# Fitting a nanobody to a charged and aromatic surface

The site on this SnoaL-like domain-containing protein from Actinomycetota posed a mixed chemical problem. Acidic and basic side chains lay among tyrosines and tryptophans, so a binder had to cover aromatic surface without stranding charged groups away from water or hydrogen-bond partners.

Target sequence: MSALDAVTAWVGNYRAAWESNDPAAIGNLFTEDAAYFTEPYAKPWLGRDTIAAQWLKRKDTPATTTFQWHPVLVTEELAIVEATTTYTAPEPAIYHNLWLLRLDGSGQARQFTEWWMAEPAAAES

Starting nanobody: QVQLVESGGGLVQPGGSLRLSCAASGFTFRNSNMNWVRQPPGKGLEWVSDIWFPSYNSTYVDSVEGRFTIIRDNDKKMVYLQMTSLKTEDTAVYYCAKDKGRYGDGEYEHEGQGTQVTVSS

Co-folded model of the target and the binder:
């Protein structure tokens, strides 16, 4: 399986977990000792169990987002993905995402970092 | 500069209701997780509730769940805490607090001056 195939599968599984909020699906994305940075400067969620617990505490309601993405750079060590997330509820919002992803040999993330920016449209006025 | 200004506290009898307000300025409010925390007399800060963005998911400390509701209004840059069925143990100074992009209790970037809630016969 190529590095691009592994990243594509992981992002698809992430999206499926995002829409289901199934604890097993969330956990299967990450290595046991994974680090999930919700912002590049944040103290990470450390470990699969912590990641699943924090995700479920702050979960999005299913069917309230659309998600479009493409790879920017994929190497054996690092994948970079650019994405747009559009929320329709509770308020409309658009977020642009840059995801940094480091997969292990099993296709699980040992490190995942989100860089996100909110569009400043009507929300800023 | 970040400013958080709490109001709406007061003296109320057990079983009563109050609605606390927090006016926020100086940051992009709709992209911040917001919290209510309280300090009972002679005790440290106790986390009460949070409200997340953008989904508005909310959580509560067990002792207030079912009685308190956190609400956000992104257009007015306001956070509210609707309190019902108040008990004497809810007596505290209540503070509105902004996360610094961390998802955990006790690591808040800014807190306001607080508003006193007193539940007493």
């Amino acid at each position: 399986m190529s590095a691009l195939d592994a990243v594509t599968a992981w992002v698809g599984n992430y999206r499926a977990a995002w829409e289901s909020n199934d604890p097993a699906a969330i956990g299967n994305l990450f290595t046991e000792d994974a680090a999930y940075f919700t912002e590049p400067y944040a103290k990470p969620w450390l470990g699969r169990d912590t990641i699943a617990a924090q995700w479920l505490k702050r979960k999005d309601t299913p069917a309230t987002t659309t998600f479009q993405w493409h790879p920017v750079l994929v190497t054996e060590e690092l994948a970079i993905v650019e994405a747009t997330t559009t929320y329709t509820a509770p308020e409309p919002a658009i977020y642009h995402n840059l995801w940094l992803l480091r997969l292990d040999g099993s296709g699980q993330a040992r490190q995942f970092t989100e860089w996100w920016m909110a569009e400043p449209a009507a929300a800023e006025s | 500069q970040v400013q958080l200004v709490e109001s709406g506290g007061g003296l109320v009898q057990p079983g009563g209701s109050l609605r606390l307000s927090c006016a926020a300025s100086g940051f992009t409010f709709r992209n911040s997780n917001m919290n209510w925390v309280r300090q009972p007399p002679g005790k440290g800060l106790e986390w009460v509730s949070d409200i997340w963005f953008p989904s508005y998911n909310s959580t509560y400390v067990d002792s207030v769940e079912g009685r308190f509701t956190i609400i956000r209004d992104n257009d007015k840059k306001m956070v509210y805490l609707q309190m019902t069925s108040l008990k004497t143990e809810d007596t505290a100074v209540y503070y509105c607090a902004k996360d610094k992009g961390r998802y955990g209790d006790g690591e808040y970037e800014h807190e306001g001056q607080g508003t006193q809630v007193t539940v007493s016969s």

All structures and binding effects here were computed, not measured, and may be mistaken. Residues are numbered sequentially along each chain, not by an antibody scheme.

## The binding loops

The starting design had no reliable modelled placement on the target, so its residues had no assignable contacts. The first variant changed S to D at position 55, in the second binding loop (CDR2), and Y to G at position 103, in CDR3. The calculation disfavored the pair, and the placement stayed uncertain.

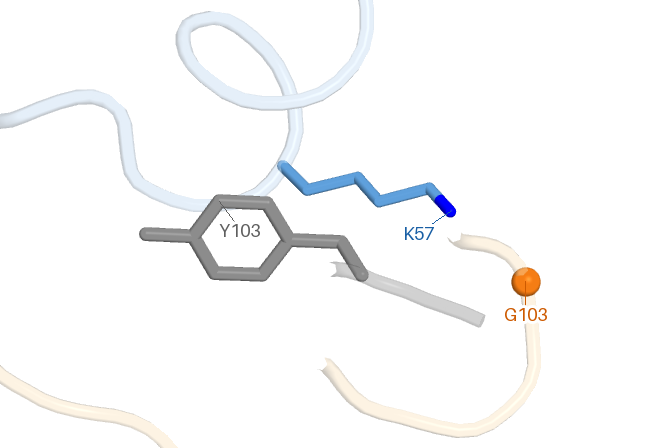
Y to G at position 103 near target K57, with the old binder laid onto the new pose (old side chain gray, new orange, target residues blue). The close-ups each come from a single predicted structure, whose polar contacts are dashed; the text goes by what most predictions agree on, which may be fewer bonds.

Again from the start, N to F at position 31 replaced a CDR1 amide with an aromatic ring. This was predicted to be harmful, with no dependable contacts to say why.

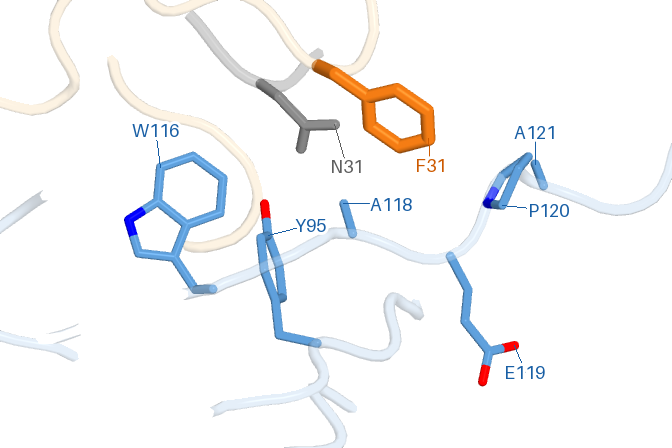
N to F at position 31, with target residues including Y95, W116 and A118.

Another variant combined T to I at position 28 with D to S at position 50, adding hydrophobic surface and removing a charge. It was disfavored relative to the start, and no clear binding mode emerged.

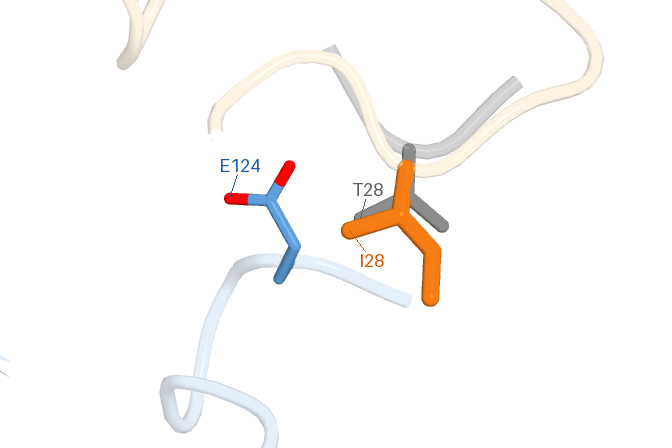
T to I at position 28, with target E124.

N to Y at position 31 was then paired with S to D at position 55. The combination was predicted to be damaging. With the complex still unresolved, neither edit could be singled out.

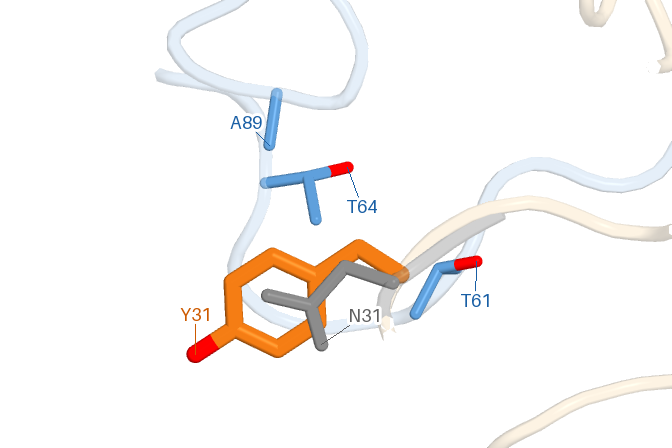
N to Y at position 31, with target T61, T64 and A89 and the old binder laid onto the new pose.

N to I at position 57 exchanged a polar CDR2 side chain for a branched hydrocarbon. The calculation disfavored it and offered no trustworthy geometry to interpret.

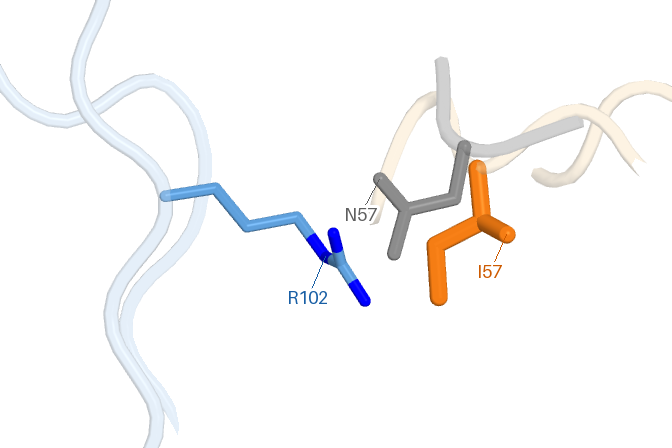
N to I at position 57, with target R102 and the old binder laid onto the new pose.

P to K at position 54 replaced a rigid ring with a long, positively charged side chain. It was predicted to be helpful, and this variant became the best design so far. The nanobody now took a defined position, with its K54 against target Y87 and Y95. Lysine can lay its methylene groups along aromatic rings, which probably suited this pair, and removing proline may also have freed the loop.

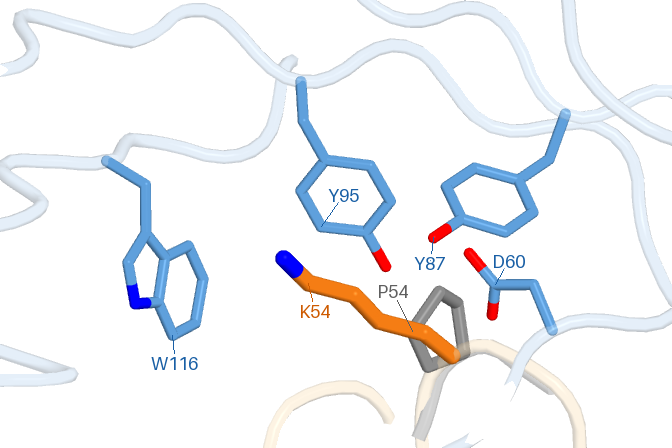
P to K at position 54, with target D60, Y87, Y95 and W116.

## CDR3 and the target loop from T38 to W45

With K54 carried forward, the next variant changed G to Y at position 101 and Y to N at position 103. Binder G101 had lacked a consistent partner, while Y103 had rested against target T38, E39, R58 and W116, its backbone hydrogen bonding to R58. The pair was predicted to be advantageous, and both edits were kept.

Y101 now lay against target Y41 and A42. N103 hydrogen bonded to the backbone of target K43 and, through its own backbone, to target W45. The backbone of binder R102 gained a bond to target E39, while binder D50 lost its salt bridge to target K57. CDR3 seemed to fit this target loop better, though the credit could not be divided between the edits.

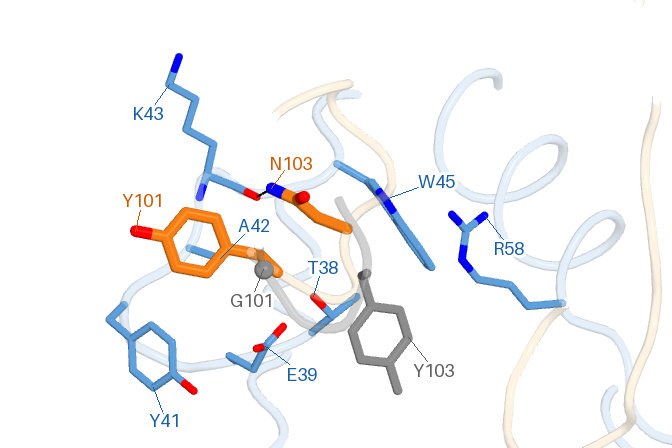
G to Y at position 101 and Y to N at position 103, with target residues including E39, Y41, A42, K43 and W45.

D to E at position 105 lengthened an acidic side chain that had only grazed target K43. The calculation disfavored it. E105 reached target W45, and the salt bridge from binder D50 to target K57 returned, so the contacts did not explain the result.

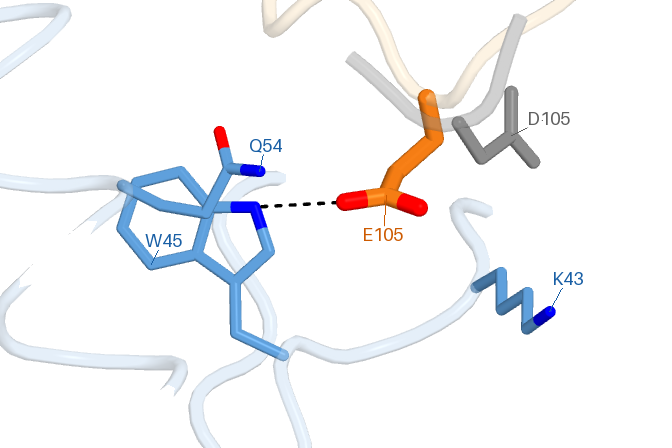
D to E at position 105, with target K43, W45 and Q54.

R to H at position 102 altered a well-connected residue. The arginine had touched target E39 and W116, formed a salt bridge with E39 and hydrogen bonded to the backbone of T38, while its own backbone bonded to E39 and R58. The edit was favored and joined the best design so far. H102 still touched E39 and W116 and kept the backbone bond to E39, with a side-chain hydrogen bond replacing the salt bridge. A compact polar ring may have served both the acid and the tryptophan at less cost in flexibility.

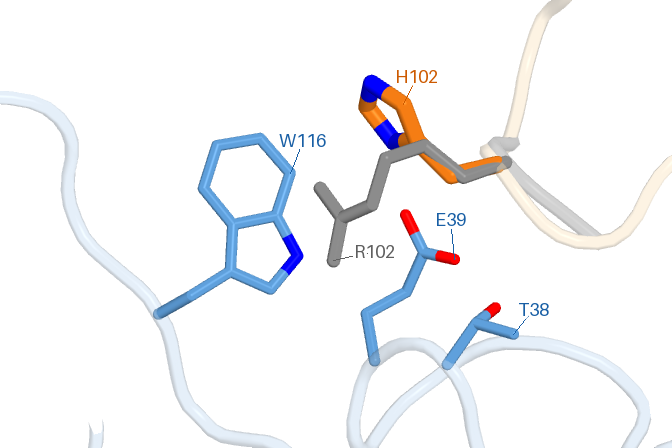
R to H at position 102, with target T38, E39 and W116.

## The aromatic patches and their surroundings

K to Y at position 54 put a ring where lysine had met target Y87 and Y95. This was predicted to be severely damaging, and the nanobody could no longer be placed reliably. The position probably needed a slender, flexible or positive side chain, despite its aromatic neighbors.

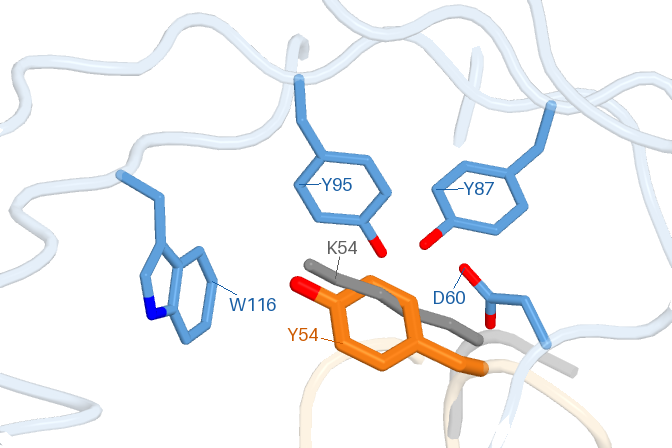
K to Y at position 54, with target D60, Y87, Y95 and W116.

F to L at position 29 shrank a CDR1 residue that had no persistent contact with the target. It was predicted to be harmless, with no clear gain, and was not kept. Leucine found no regular partner either, which likely explained the indifference.

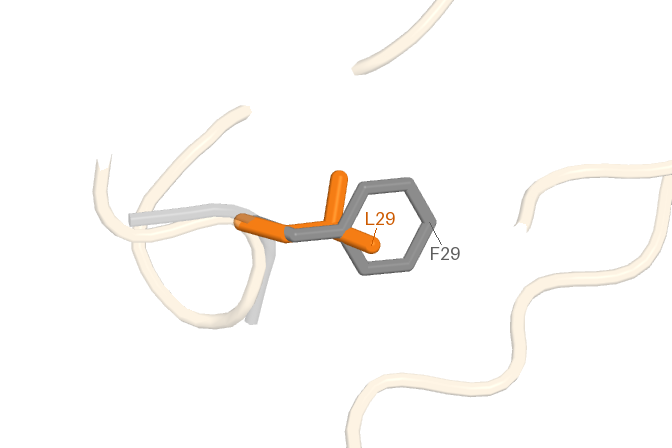
F to L at position 29, with no target residue close enough to draw.

Y to F at position 56 removed the hydroxyl from a residue that had leaned on target P90 and hydrogen bonded to target E91. The edit was predicted to be tolerated, leaving the best design so far unchanged. F56 touched both residues without the hydrogen bond, and binder D75 no longer sat near the like-charged E91. The lost bond and the eased repulsion may have offset each other.

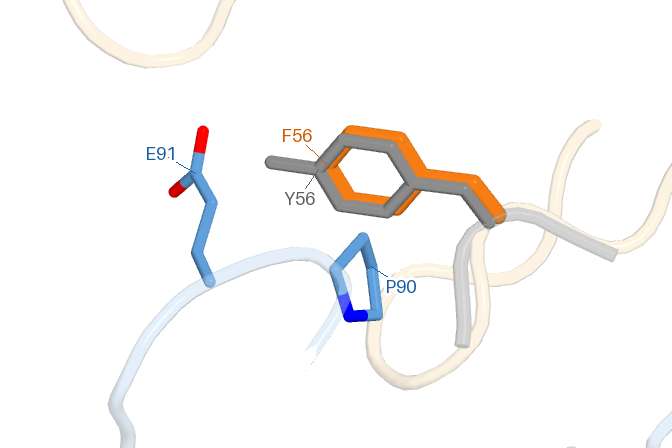
Y to F at position 56, with target P90 and E91.

Y to A at position 101 came with H to N at position 102. The tyrosine had covered target Y41 and A42, and the histidine had engaged target E39 and W116. Together the edits were predicted to be harmful. A101 reached only A42, and N102 kept only a side-chain hydrogen bond to E39. Binder N31 picked up contact with W116, but apparently too little to make up for the two rings.

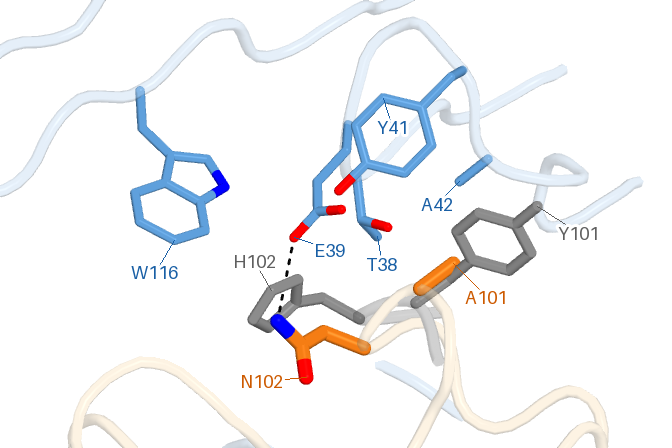
Y to A at position 101 and H to N at position 102, with target T38, E39, Y41, A42 and W116.

## CDR2, the target's K57 to D60 segment and the nearby strands

K to N at position 54 was combined with S to A at position 55. The lysine had lain against target Y87 and Y95, while the serine had touched target D60 and bonded to the backbone of target K59. The calculation strongly disfavored this variant, which lost any well-defined placement. Shortening the lysine, removing the hydroxyl or both could have been responsible.

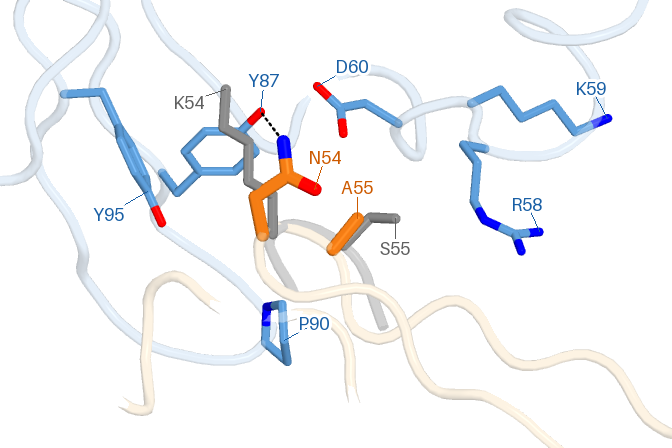
K to N at position 54 and S to A at position 55, with target residues including K59, D60, Y87 and Y95.

S to N at position 55 was paired with N to R at position 57. Alongside the serine's contacts with target K59 and D60, binder N57 had bonded to the backbone of target K57. The pair was predicted to be helpful and was carried forward.

N55 hydrogen bonded to target D60 and to the backbone of target R58 and K59. Binder R57 lay along R58 and K59 and also bonded to the K59 backbone. This richer network probably outweighed any cost of placing arginine beside basic residues, although neither edit was tested alone.

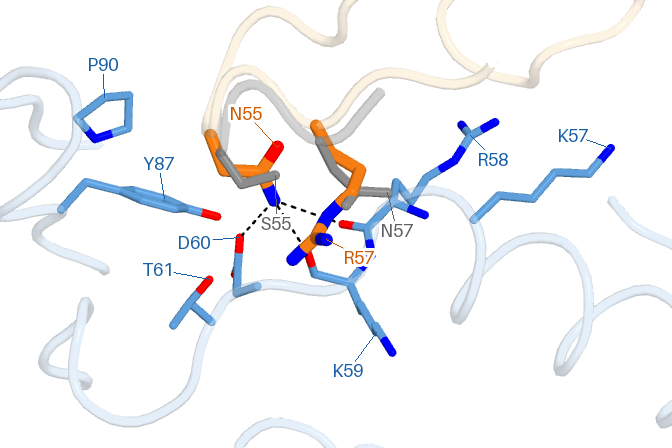
S to N at position 55 and N to R at position 57, with target residues including K57, R58, K59 and D60.

N to R at position 55 and N to Y at position 103 enlarged two residues, the first bonded to target R58, K59 and D60, the second to target K43 and W45. The result was predicted to be very harmful, and no credible complex remained. Bulkier side chains may have disrupted either set of hydrogen bonds, though tyrosine at 103 had been compatible with a defined complex before CDR3 was edited.

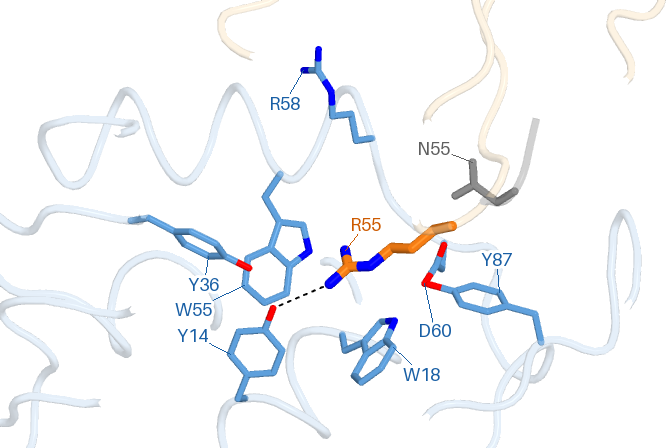
N to R at position 55, with target residues including W55, R58, D60 and Y87.

F to Y at position 53 added a hydroxyl to a ring that had sat against target Y95 and W116. The calculation disfavored it. Y53 kept the same partners, so the contacts gave no explanation, though partly burying a hydroxyl could have been costly.

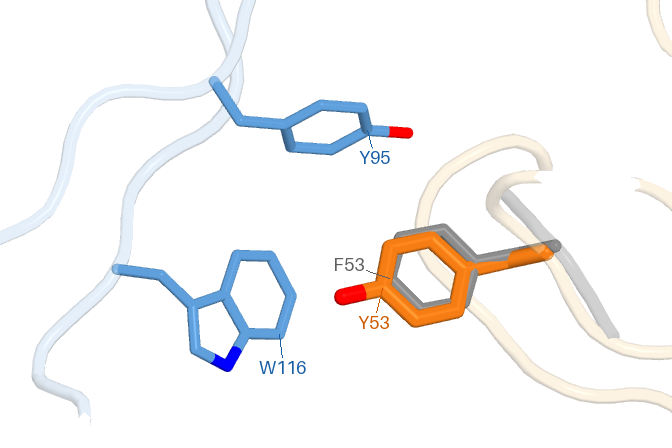
F to Y at position 53, with target Y95 and W116.

## The whole interface

The best design overall carried K54, N55, R57, Y101, H102 and N103. The calculation favored it far above the start, with moderate confidence in its interface.

Final sequence: QVQLVESGGGLVQPGGSLRLSCAASGFTFRNSNMNWVRQPPGKGLEWVSDIWFKNYRSTYVDSVEGRFTIIRDNDKKMVYLQMTSLKTEDTAVYYCAKDKYHNGDGEYEHEGQGTQVTVSS

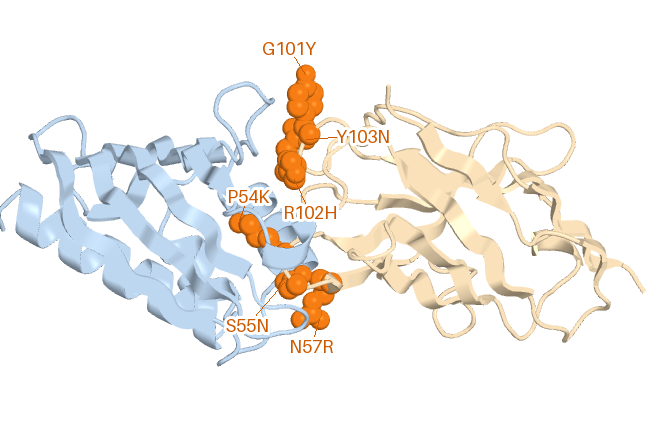
The whole final complex, with the target pale blue, the binder pale orange and side chains that differ from the start as orange spheres.

In CDR2, the predictions favored phenylalanine at 53 against target Y95 and W116, and a long, flexible lysine at 54 against target Y87 and Y95. They favored an amide at 55 together with arginine at 57, both bonding to the target backbone around K59, while binder W52 touched target R58. Position 56 accepted either tyrosine or phenylalanine against target P90.

In CDR3, they favored a combination of an aromatic ring at 101 for target Y41 and A42, a polar ring at 102 for target E39 and W116, and a small amide at 103 for the target K43 backbone. Binder R30 also formed modelled salt bridges with target E91 and E124, and binder N74 bonded to E91, but neither position was varied.

The predictions argued against tyrosine at 53 or 54, a longer acid at 105, trimming 54 and 55 or 101 and 102 together, and enlarging 55 and 103 together. Overall, they favored side chains sized to the aromatic patches and able to bond with the target's backbone, while an added salt bridge was no guarantee of improvement.